# Changes to a nanobody against a Trm112 family protein

The target was a Trm112 family protein from Gammaproteobacteria.

Target sequence: MDPRLLEILCCPITRRPLQELKSEVLDRVNKAIASGKVRNHGGAEIHESLAGALVTTDGDLVYPVRDGVPVLLEEECIHWAAFND

Starting nanobody, numbered sequentially along the chain: QVQLQESGGGLVEAGGSLRLSCLGSGLFSSFNAVGWFRQAPGKEREFVASIQKYDGGTNYADSVKGRFTISRDNAKNTVYLQMSSLKPEDTAVYYCAGVESLYSLVWGQGTQVTVSS

Predicted starting complex, target first:
């Protein structure tokens, strides 16, 4: 992903900056998805593993990247910090 | 296909002001956000400022906070960068960039800003 794009983008909920989700964290998110217990903010179950994601700089809100396109919609994010509790 | 064109660059004395313009046909119907970047000789292109379509929210690089202001005029399809208290370190080619609905970047051709001491 073009790093200049990341500098313009912000979280649609918190307006915090976004960064690429590190591969170690992405693997943990995908394991949680595989367990069948992940729901997005809109309440939909997530069944497919993510090829990539963006995350707020505090690590809380995860947005999928699908076919190279970030899905920056409030209802599509995963509350990752809450899930880790 | 939407294209961006910058204008307003030039030579200015330190402490002076310039206003850059970024014009794009259909700009705010096509872009979720617009930003300014700059590139000095031998350096990487760096972020300067951005403005969001949906709430008008702005962000600035620390190096320009308090001196530069980004704004928009929807009727004119234009985004402005008002630069004041200019320093020789602000010398660069300034680029306008738009974030399309599918999150690709559209770049302008750039406008030179030169700040003399």
């Amino acid at each position: 992903m073009d790093p200049r794009l990341l500098e313009i983008l912000c979280c649609p909920i918190t307006r915090r900056p976004l960064q690429e989700l590190k591969s170690e964290v992405l693997d943990r998110v995908n394991k949680a998805i595989a367990s069948g217990k992940v729901r997005n903010h809109g309440g939909a179950e997530i069944h497919e593993s993510l090829a990539g994601a963006l995350v707020t700089t505090d690590g809380d809100l995860v947005y999928p990247v699908r076919d190279g396109v970030p899905v920056l919609l409030e209802e599509e994010c995963i509350h990752w910090a809450a899930f880790n509790d | 296909q939407v294209q961006l064109q910058e204008s307003g660059g030039g030579l200015v004395e330190a402490g002076g002001s310039l206003r850059l313009s970024c014009l794009g046909s259909g700009l705010f119907s096509s872009f979720n956000a617009v930003g300014w970047f700059r590139q000095a000789p031998g350096k990487e292109r760096e972020f300067v400022a951005s403005i969001q379509k949906y709430d008008g929210g702005t962000n600035y690089a620390d190096s320009v906070k308090g001196r530069f202001t980004i704004s928009r005029d929807n009727a004119k399809n234009t985004v402005y960068l008002q630069m004041s208290s200019l320093k020789p370190e602000d010398t660069a080619v300034y680029y306008c960039a738009g974030v399309e609905s599918l999150y690709s970047l559209v770049w302008g051709q750039g406008t030179q800003v030169t700040v003399s001491s």

All structures and binding outcomes here are computed predictions, and none comes from an assay.

## Design 1: Val99 to Ala

Val99, in the binder's CDR3, lay against the target's helical Leu5 and Ile8. With Ala applied to the starting design, the first reference, predicted binding stayed about flat. Ala kept only Ile8, and the pose shifted, with gains elsewhere perhaps offsetting the losses. The reference stood.

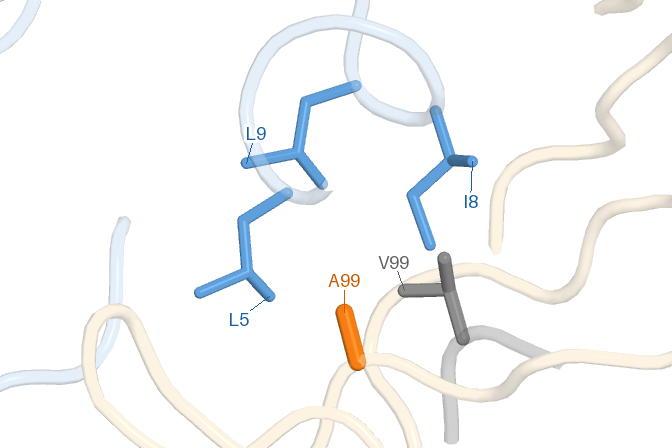
Val99 to Ala near Leu5, Ile8 and Leu9, with the old side chain gray, the new one orange and target residues blue. Here and below, any dashes link polar atoms that lie close in one sampled model; the text goes by what most predictions agree on, which may be fewer bonds.

## Design 2: Ala33 to Leu and Leu102 to Ser

Ala33 in CDR1 grazed the target's Ile8, and Leu102 in CDR3 grazed Val69. Against the reference, the pair sharply lowered predicted affinity and was dropped. No reliable pose emerged. Crowding at 33 or lost hydrophobic surface at 102 could have been responsible.

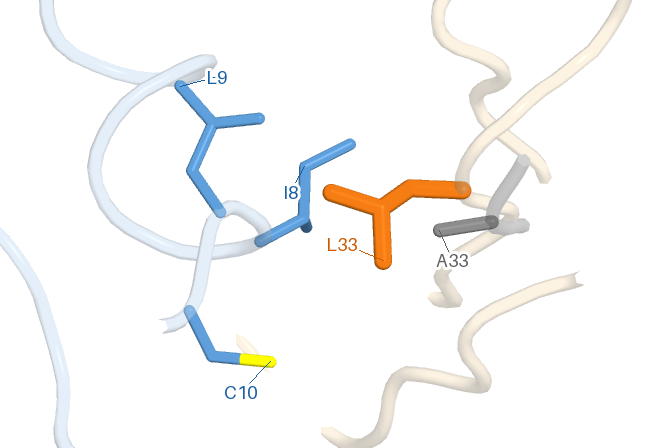
Ala33 to Leu near the target's Ile8, Leu9 and Cys10.

## Design 3: Ala97 to Arg and Tyr103 to Trp

In CDR3, Ala97 brushed the target's Ile8, while Tyr103 rested on Leu9, Val69, Pro70 and Leu72. The changes appeared detrimental to predicted binding and were discarded. The pose was uncertain, but either a charge near Ile8 or a larger ring might have fitted poorly.

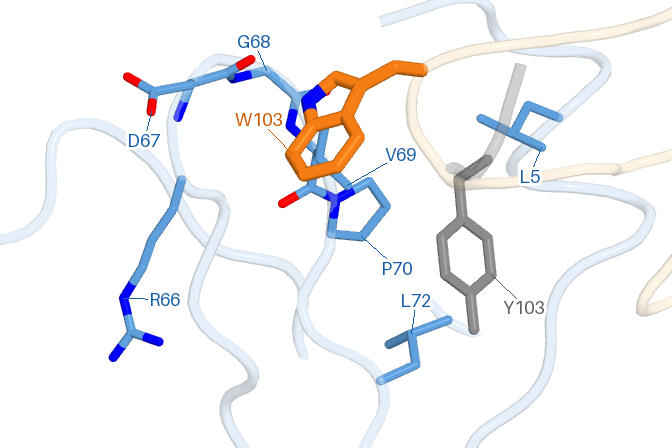
Tyr103 to Trp, laid onto the earlier pose, near the target's Val69, Pro70 and Leu72.

## Design 4: Gln52 to Glu and Tyr103 to Ile

Gln52 in CDR2 hydrogen-bonded to the target's Ile8 backbone and touched Cys10, while Tyr103 covered the hydrophobic patch around Pro70. With both changes present, modelled binding appeared diminished, so neither was kept. No dependable pose was found. Glu cannot donate the amide's hydrogen bond and Ile lacks the ring's reach, so either may have mattered.

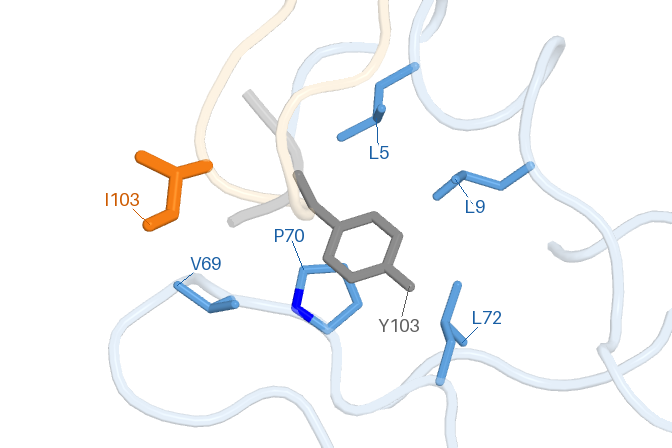
Tyr103 to Ile, laid onto the earlier pose, near the target's Leu9, Val69, Pro70 and Leu72.

## Design 5: Tyr54 to Phe and Leu105 to Asn

Tyr54 in CDR2 had no steady contact, and Leu105 in CDR3 lay against the target's Arg4 and Leu5. When both were changed, predicted binding stayed about level, and the reference remained. In a shifted pose, Phe54 reached Leu72 and Asn105 retained Leu5, possibly compensating for lost contact with Arg4.

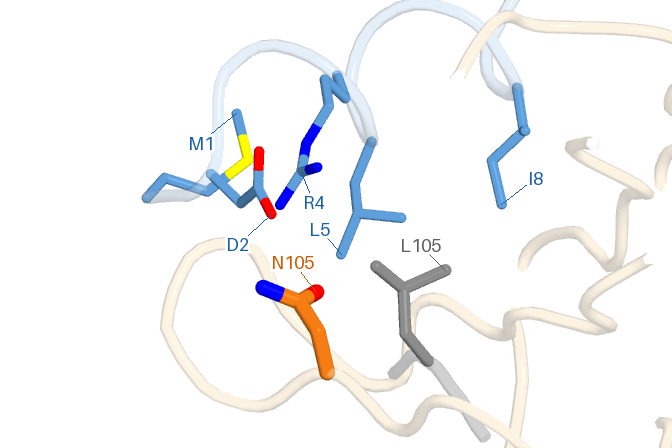
Leu105 to Asn near the target's Arg4, Leu5 and Ile8.

## Design 6: Ser50 to Val and Leu105 to Ile

Ser50 in CDR2 touched the target's Ile8, and Leu105 touched Arg4 and Leu5. Relative to the reference, the pair greatly lowered computed affinity and was rejected. The binder could not be placed reliably. Both new side chains branch near the backbone, which may have crowded the target's helix.

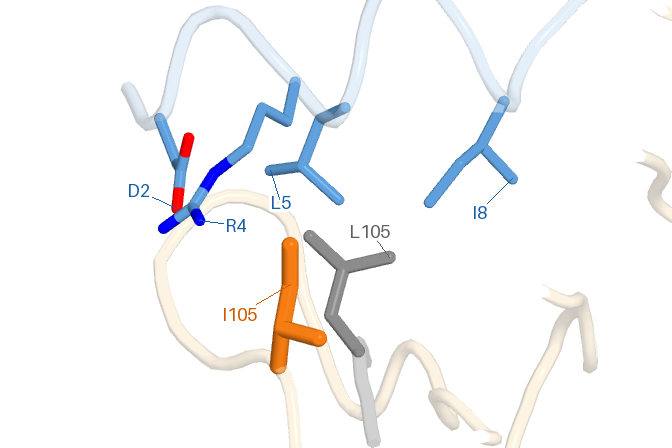
Leu105 to Ile near the target's Arg4, Leu5 and Ile8.

## Design 7: Ser50 to Phe

Ser50, against the target's Ile8, was next changed alone. Phe appeared detrimental to predicted binding and was not retained. No convincing pose resulted. Together with the Val design, this suggested that the position needed a small or polar side chain, despite its hydrophobic neighbor.

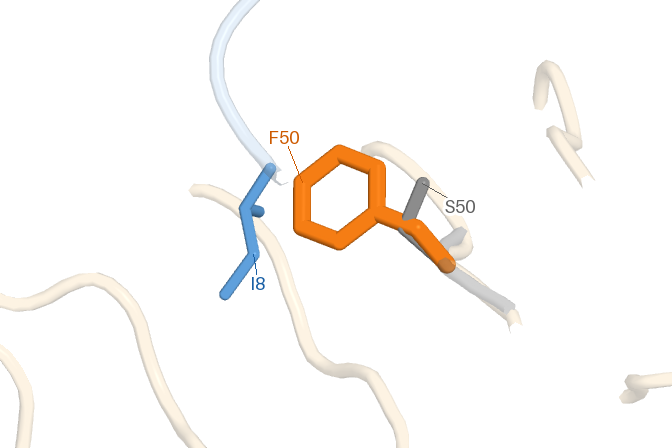
Ser50 to Phe, laid onto the earlier pose, beside the target's Ile8.

## Design 8: Gln52 to Lys

Gln52 met the target's Ile8 backbone and Cys10. In the presence of Lys, predicted binding appeared diminished, and Gln stayed. The pose was unresolved. Since designs with either charge here had fallen behind, a neutral amide probably suited this stretch of backbone better.

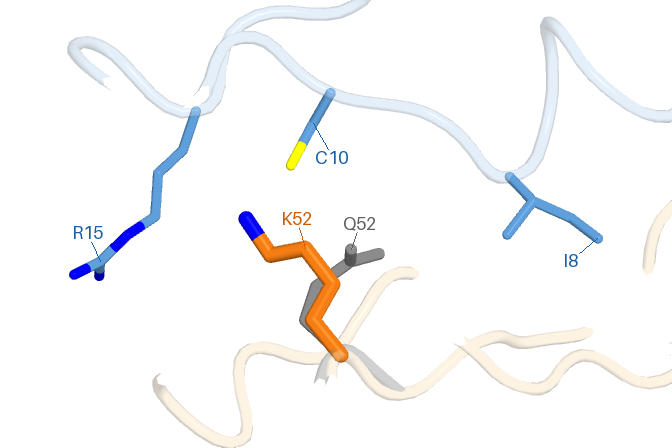
Gln52 to Lys, laid onto the earlier pose, near the target's Ile8, Cys10 and Arg15.

## Design 9: Gly35 to Asp

Gly35 in CDR1 only skimmed the target's Ile8. When Asp was introduced, predicted binding went down steeply, and the change was dropped. No trustworthy pose remained. A carboxylate probably took up space that Ile8 needed and was costly to bury.

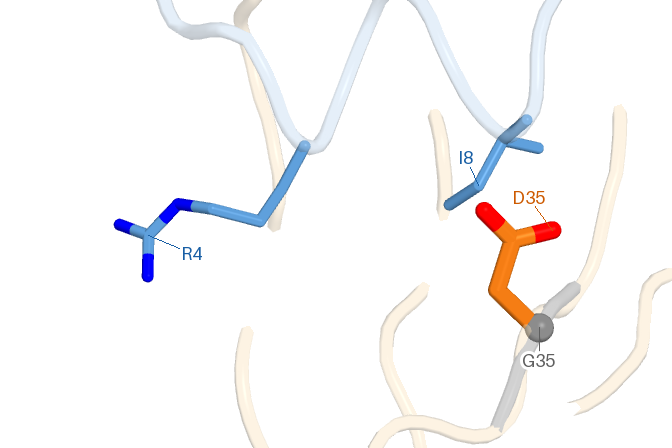
Gly35 to Asp, laid onto the earlier pose, near the target's Arg4 and Ile8.

## Design 10: Leu105 to Tyr

Leu105 rested on the target's Arg4 and Leu5. Tyr kept predicted affinity near the baseline of the reference, which stood. The ring touched Asp2 and Leu5 as the pose shifted. As with Asn, the binder seemed able to accommodate the change by repositioning.

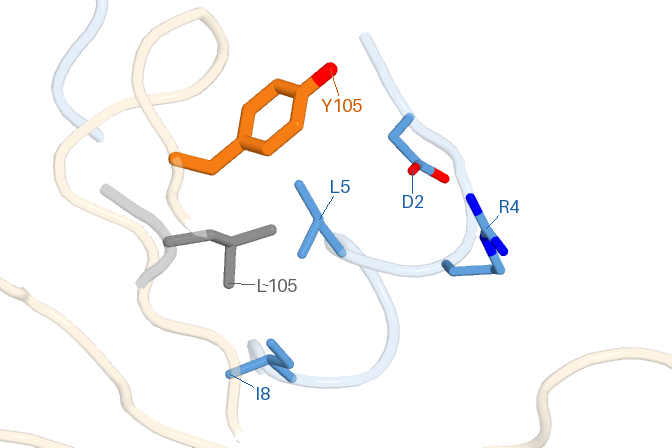
Leu105 to Tyr near the target's Asp2, Arg4 and Leu5.

## Design 11: Gly57 to Ser and Leu102 to Ile

Gly57 in CDR2 had no consistent partner, and Leu102 grazed the target's Val69. The pair appeared beneficial to predicted binding and became the reference. Ser57 brushed Arg15, while Ile102 nestled against Met1, Val65, Gly68 and Pro70 and formed a backbone-to-backbone hydrogen bond with Gly68. The binder's Tyr103 lost Leu9 and Pro70. Anchoring CDR3 to the target's loop was a plausible cause, though neither change was tested alone.

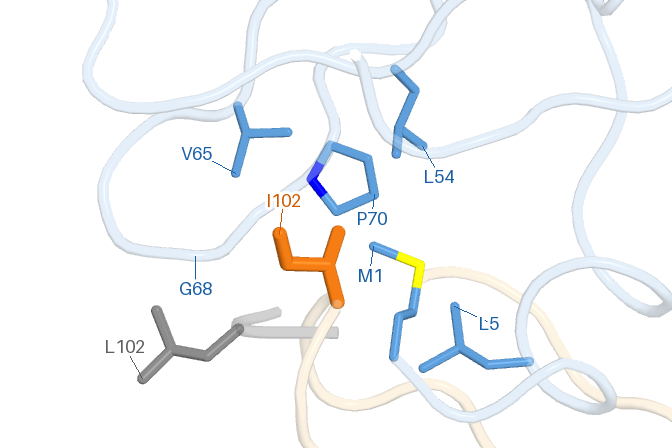
Leu102 to Ile, with the old binder laid onto the new pose, near the target's Met1, Val65, Gly68 and Pro70.

## Design 12: Val99 to His

Val99 now touched the target's Leu5, Ile8 and Leu9. With His present, modelled binding appeared essentially unaffected, and the reference was retained. His hydrogen-bonded to the Leu5 backbone and also reached Pro70, but the binder's Gln52 lost its bond to Ile8, perhaps cancelling the gain.

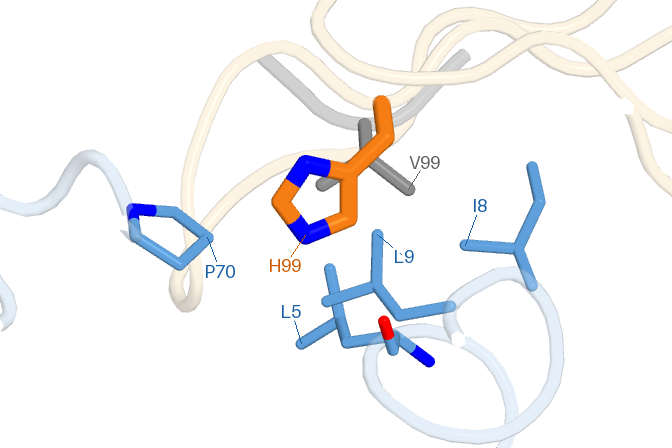
Val99 to His among the target's Leu5, Ile8, Leu9 and Pro70.

## Design 13: Asn32 to Tyr and Ser101 to Ala

Asn32 in CDR1 lightly touched the target's Val69 and Pro70, and Ser101 in CDR3 sat against Gly68. With both changes applied, predicted binding went down, so neither was kept. Tyr32 leaned on Val69, while Ala101 only brushed Leu5 and Gly68. Added bulk at 32 or the missing hydroxyl at 101 may have unsettled the fit.

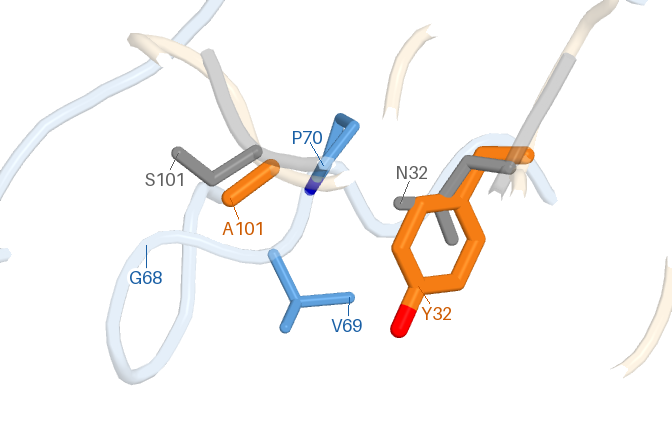
Ser101 to Ala and Asn32 to Tyr near the target's Gly68, Val69 and Pro70.

## Design 14: Gly35 to Ser

Gly35 made only glancing contact with the target's Ile8. Compared with the reference, Ser lowered predicted affinity and was rejected. It pressed on Ile8, and the binder's Leu105 exchanged Arg4 for Ile8. As Asp had suggested, the space left by Gly seemed more valuable than an added contact.

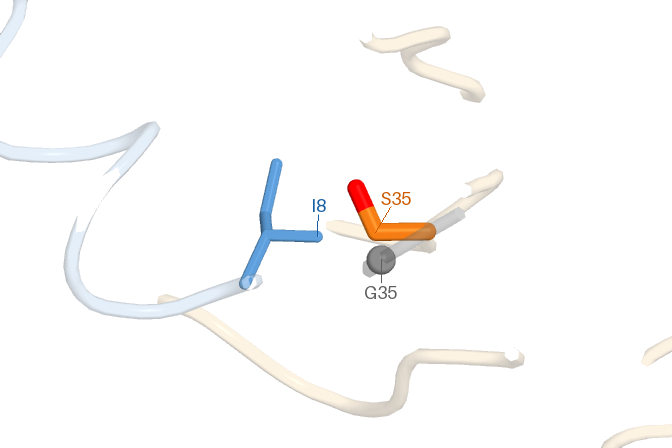
Gly35 to Ser beside the target's Ile8.

## Design 15: Ser101 to Gly

Ser101 lay against the target's Gly68. Gly appeared strongly detrimental to computed binding, and Ser stayed. No pose could be assigned with confidence. Removing the side chain may have cost that contact and made CDR3 too flexible next to Ile102.

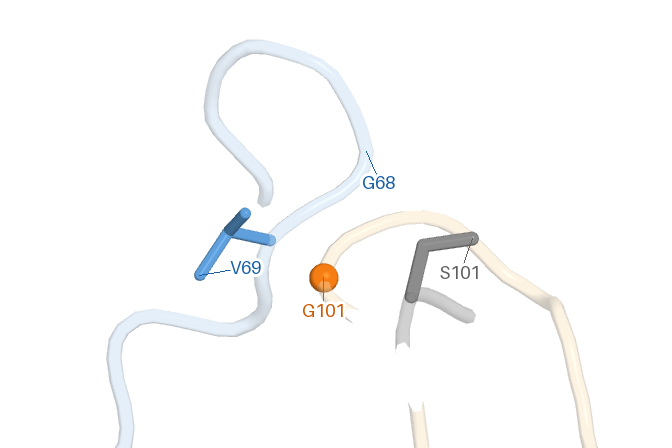
Ser101 to Gly, laid onto the earlier pose, near the target's Gly68 and Val69.

## Design 16: Asp55 to Met

Asp55 in CDR2 had originally formed a salt bridge with the target's Arg15, but in the current reference it only grazed Pro12. In the presence of Met, predicted binding appeared enhanced, and this became the reference. Met settled against Pro12, although the binder's Gln52 lost its bond to Ile8. A flexible nonpolar chain probably suited the proline ring better than an unpaired charge.

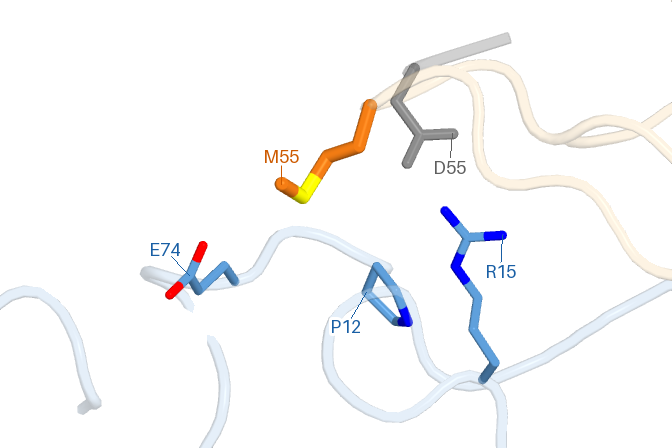
Asp55 to Met near the target's Pro12, Arg15 and Glu74.

## Design 17: Asn32 to Val and Val99 to His

In this reference, Asn32 touched the target's Pro70, and Val99 touched Leu5 and Ile8. When both were changed, predicted binding went up, making this the new reference. Val32 skimmed Leu9, Val69, Pro70 and Leu72, while His99 bonded to the Leu5 backbone and contacted Leu5, Ile8, Leu9 and Pro70. His alone had been neutral earlier, so the gain might have come from Val32, the combination, or a background already lacking the Gln52 bond to Ile8.

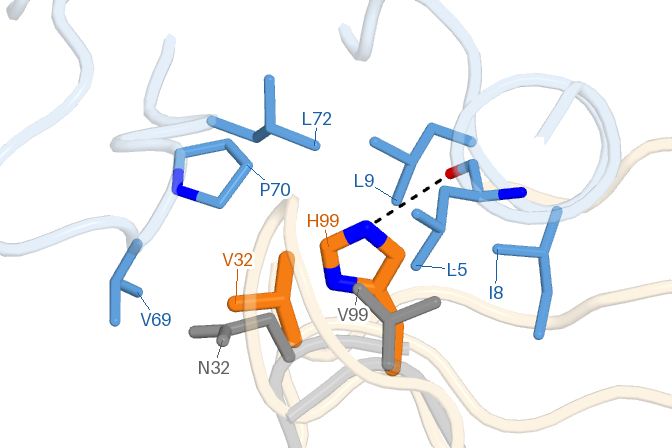
Val99 to His and Asn32 to Val near the target's Leu5, Ile8, Leu9 and Pro70.

## Design 18: Asn59 to Asp and Ile102 to Lys

Asn59 in CDR2 touched the target's Cys10, while Ile102 lay against Val65, Gly68 and Pro70, backbone-bonded to Gly68. Against the reference, the pair lowered predicted affinity severely and was discarded. No credible pose was obtained. Both changes brought charge to largely nonpolar surfaces, and either could have been costly.

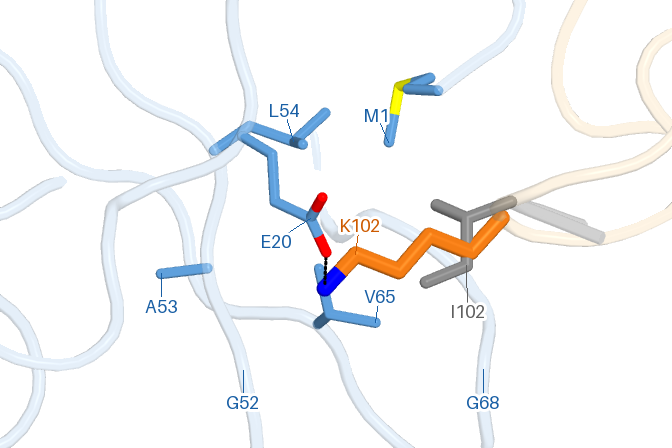
Ile102 to Lys near the target's Met1, Val65 and Gly68.

## Design 19: Tyr54 to Glu and Ser101 to Asn

Tyr54 by now rested on the target's Leu72 and Leu73, and Ser101 brushed Leu5 and Gly68. The pair appeared inconsequential for predicted binding and was not adopted. Glu54 kept Leu73, and Asn101 lay against Gly68. Closer contact at 101 may have balanced the loss of Leu72.

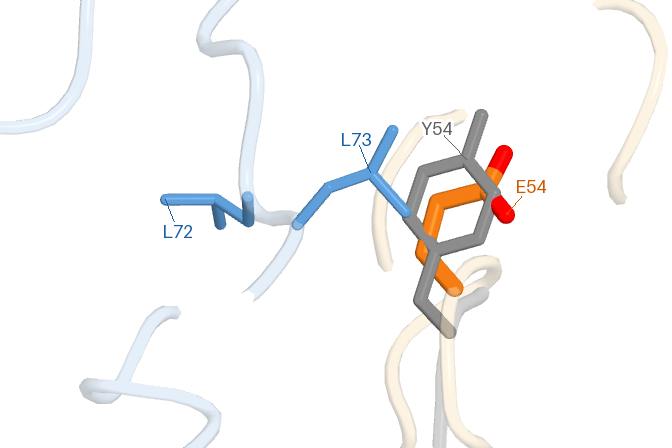
Tyr54 to Glu near the target's Leu72 and Leu73.

## What the predictions favored

Design 17 was the best overall, carrying Asn32 to Val, Asp55 to Met, Gly57 to Ser, Val99 to His and Leu102 to Ile. Its predicted binding was far better than that of the start, with moderate confidence in the interface.

Final sequence: QVQLQESGGGLVEAGGSLRLSCLGSGLFSSFVAVGWFRQAPGKEREFVASIQKYMGSTNYADSVKGRFTISRDNAKNTVYLQMSSLKPEDTAVYYCAGHESIYSLVWGQGTQVTVSS

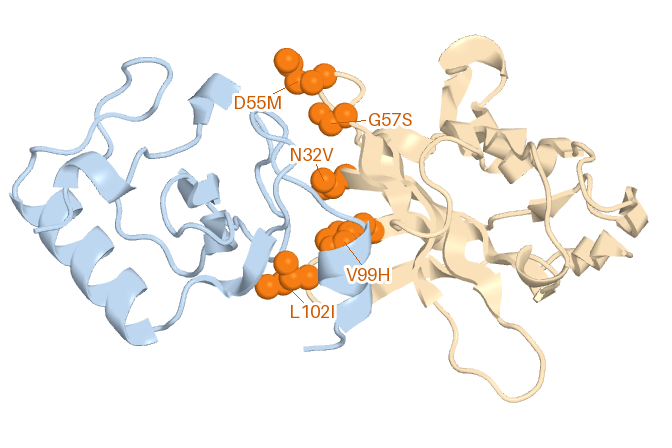
The final complex, with the target pale blue, the binder pale orange and side chains that differ from the start as orange spheres.

The predictions favored a close, mostly uncharged fit around the target's helix from Arg4 to Ile8. The binder's framework residues Phe37, Phe47 and Trp107 covered it, along with Leu105, which tolerated some variation. His99 added a backbone hydrogen bond, though it showed no benefit alone. Near Ile8, the preference was for Gly at binder position 35 and a small polar Ser at 50.

On the target's loops, the predictions favored hydrophobic side chains: Ile102 against Val65, Gly68 and Pro70, Met55 against Pro12, and compact Val32 near Pro70. Of these, only Met55 was tested alone. Neutral polar Gln52 and Asn59 suited Cys10, and Thr58 hydrogen-bonded to Arg15. Binder position 101 seemed to prefer a small polar side chain, whereas 54 was more permissive.

The predictions argued against bulk or charge beside the target's Ile8, charge at binder position 52, and Gly at 101. Less certainly, because the changes came in pairs, they also disfavored polar or charged side chains at 102 and replacing Tyr103 in the starting pose.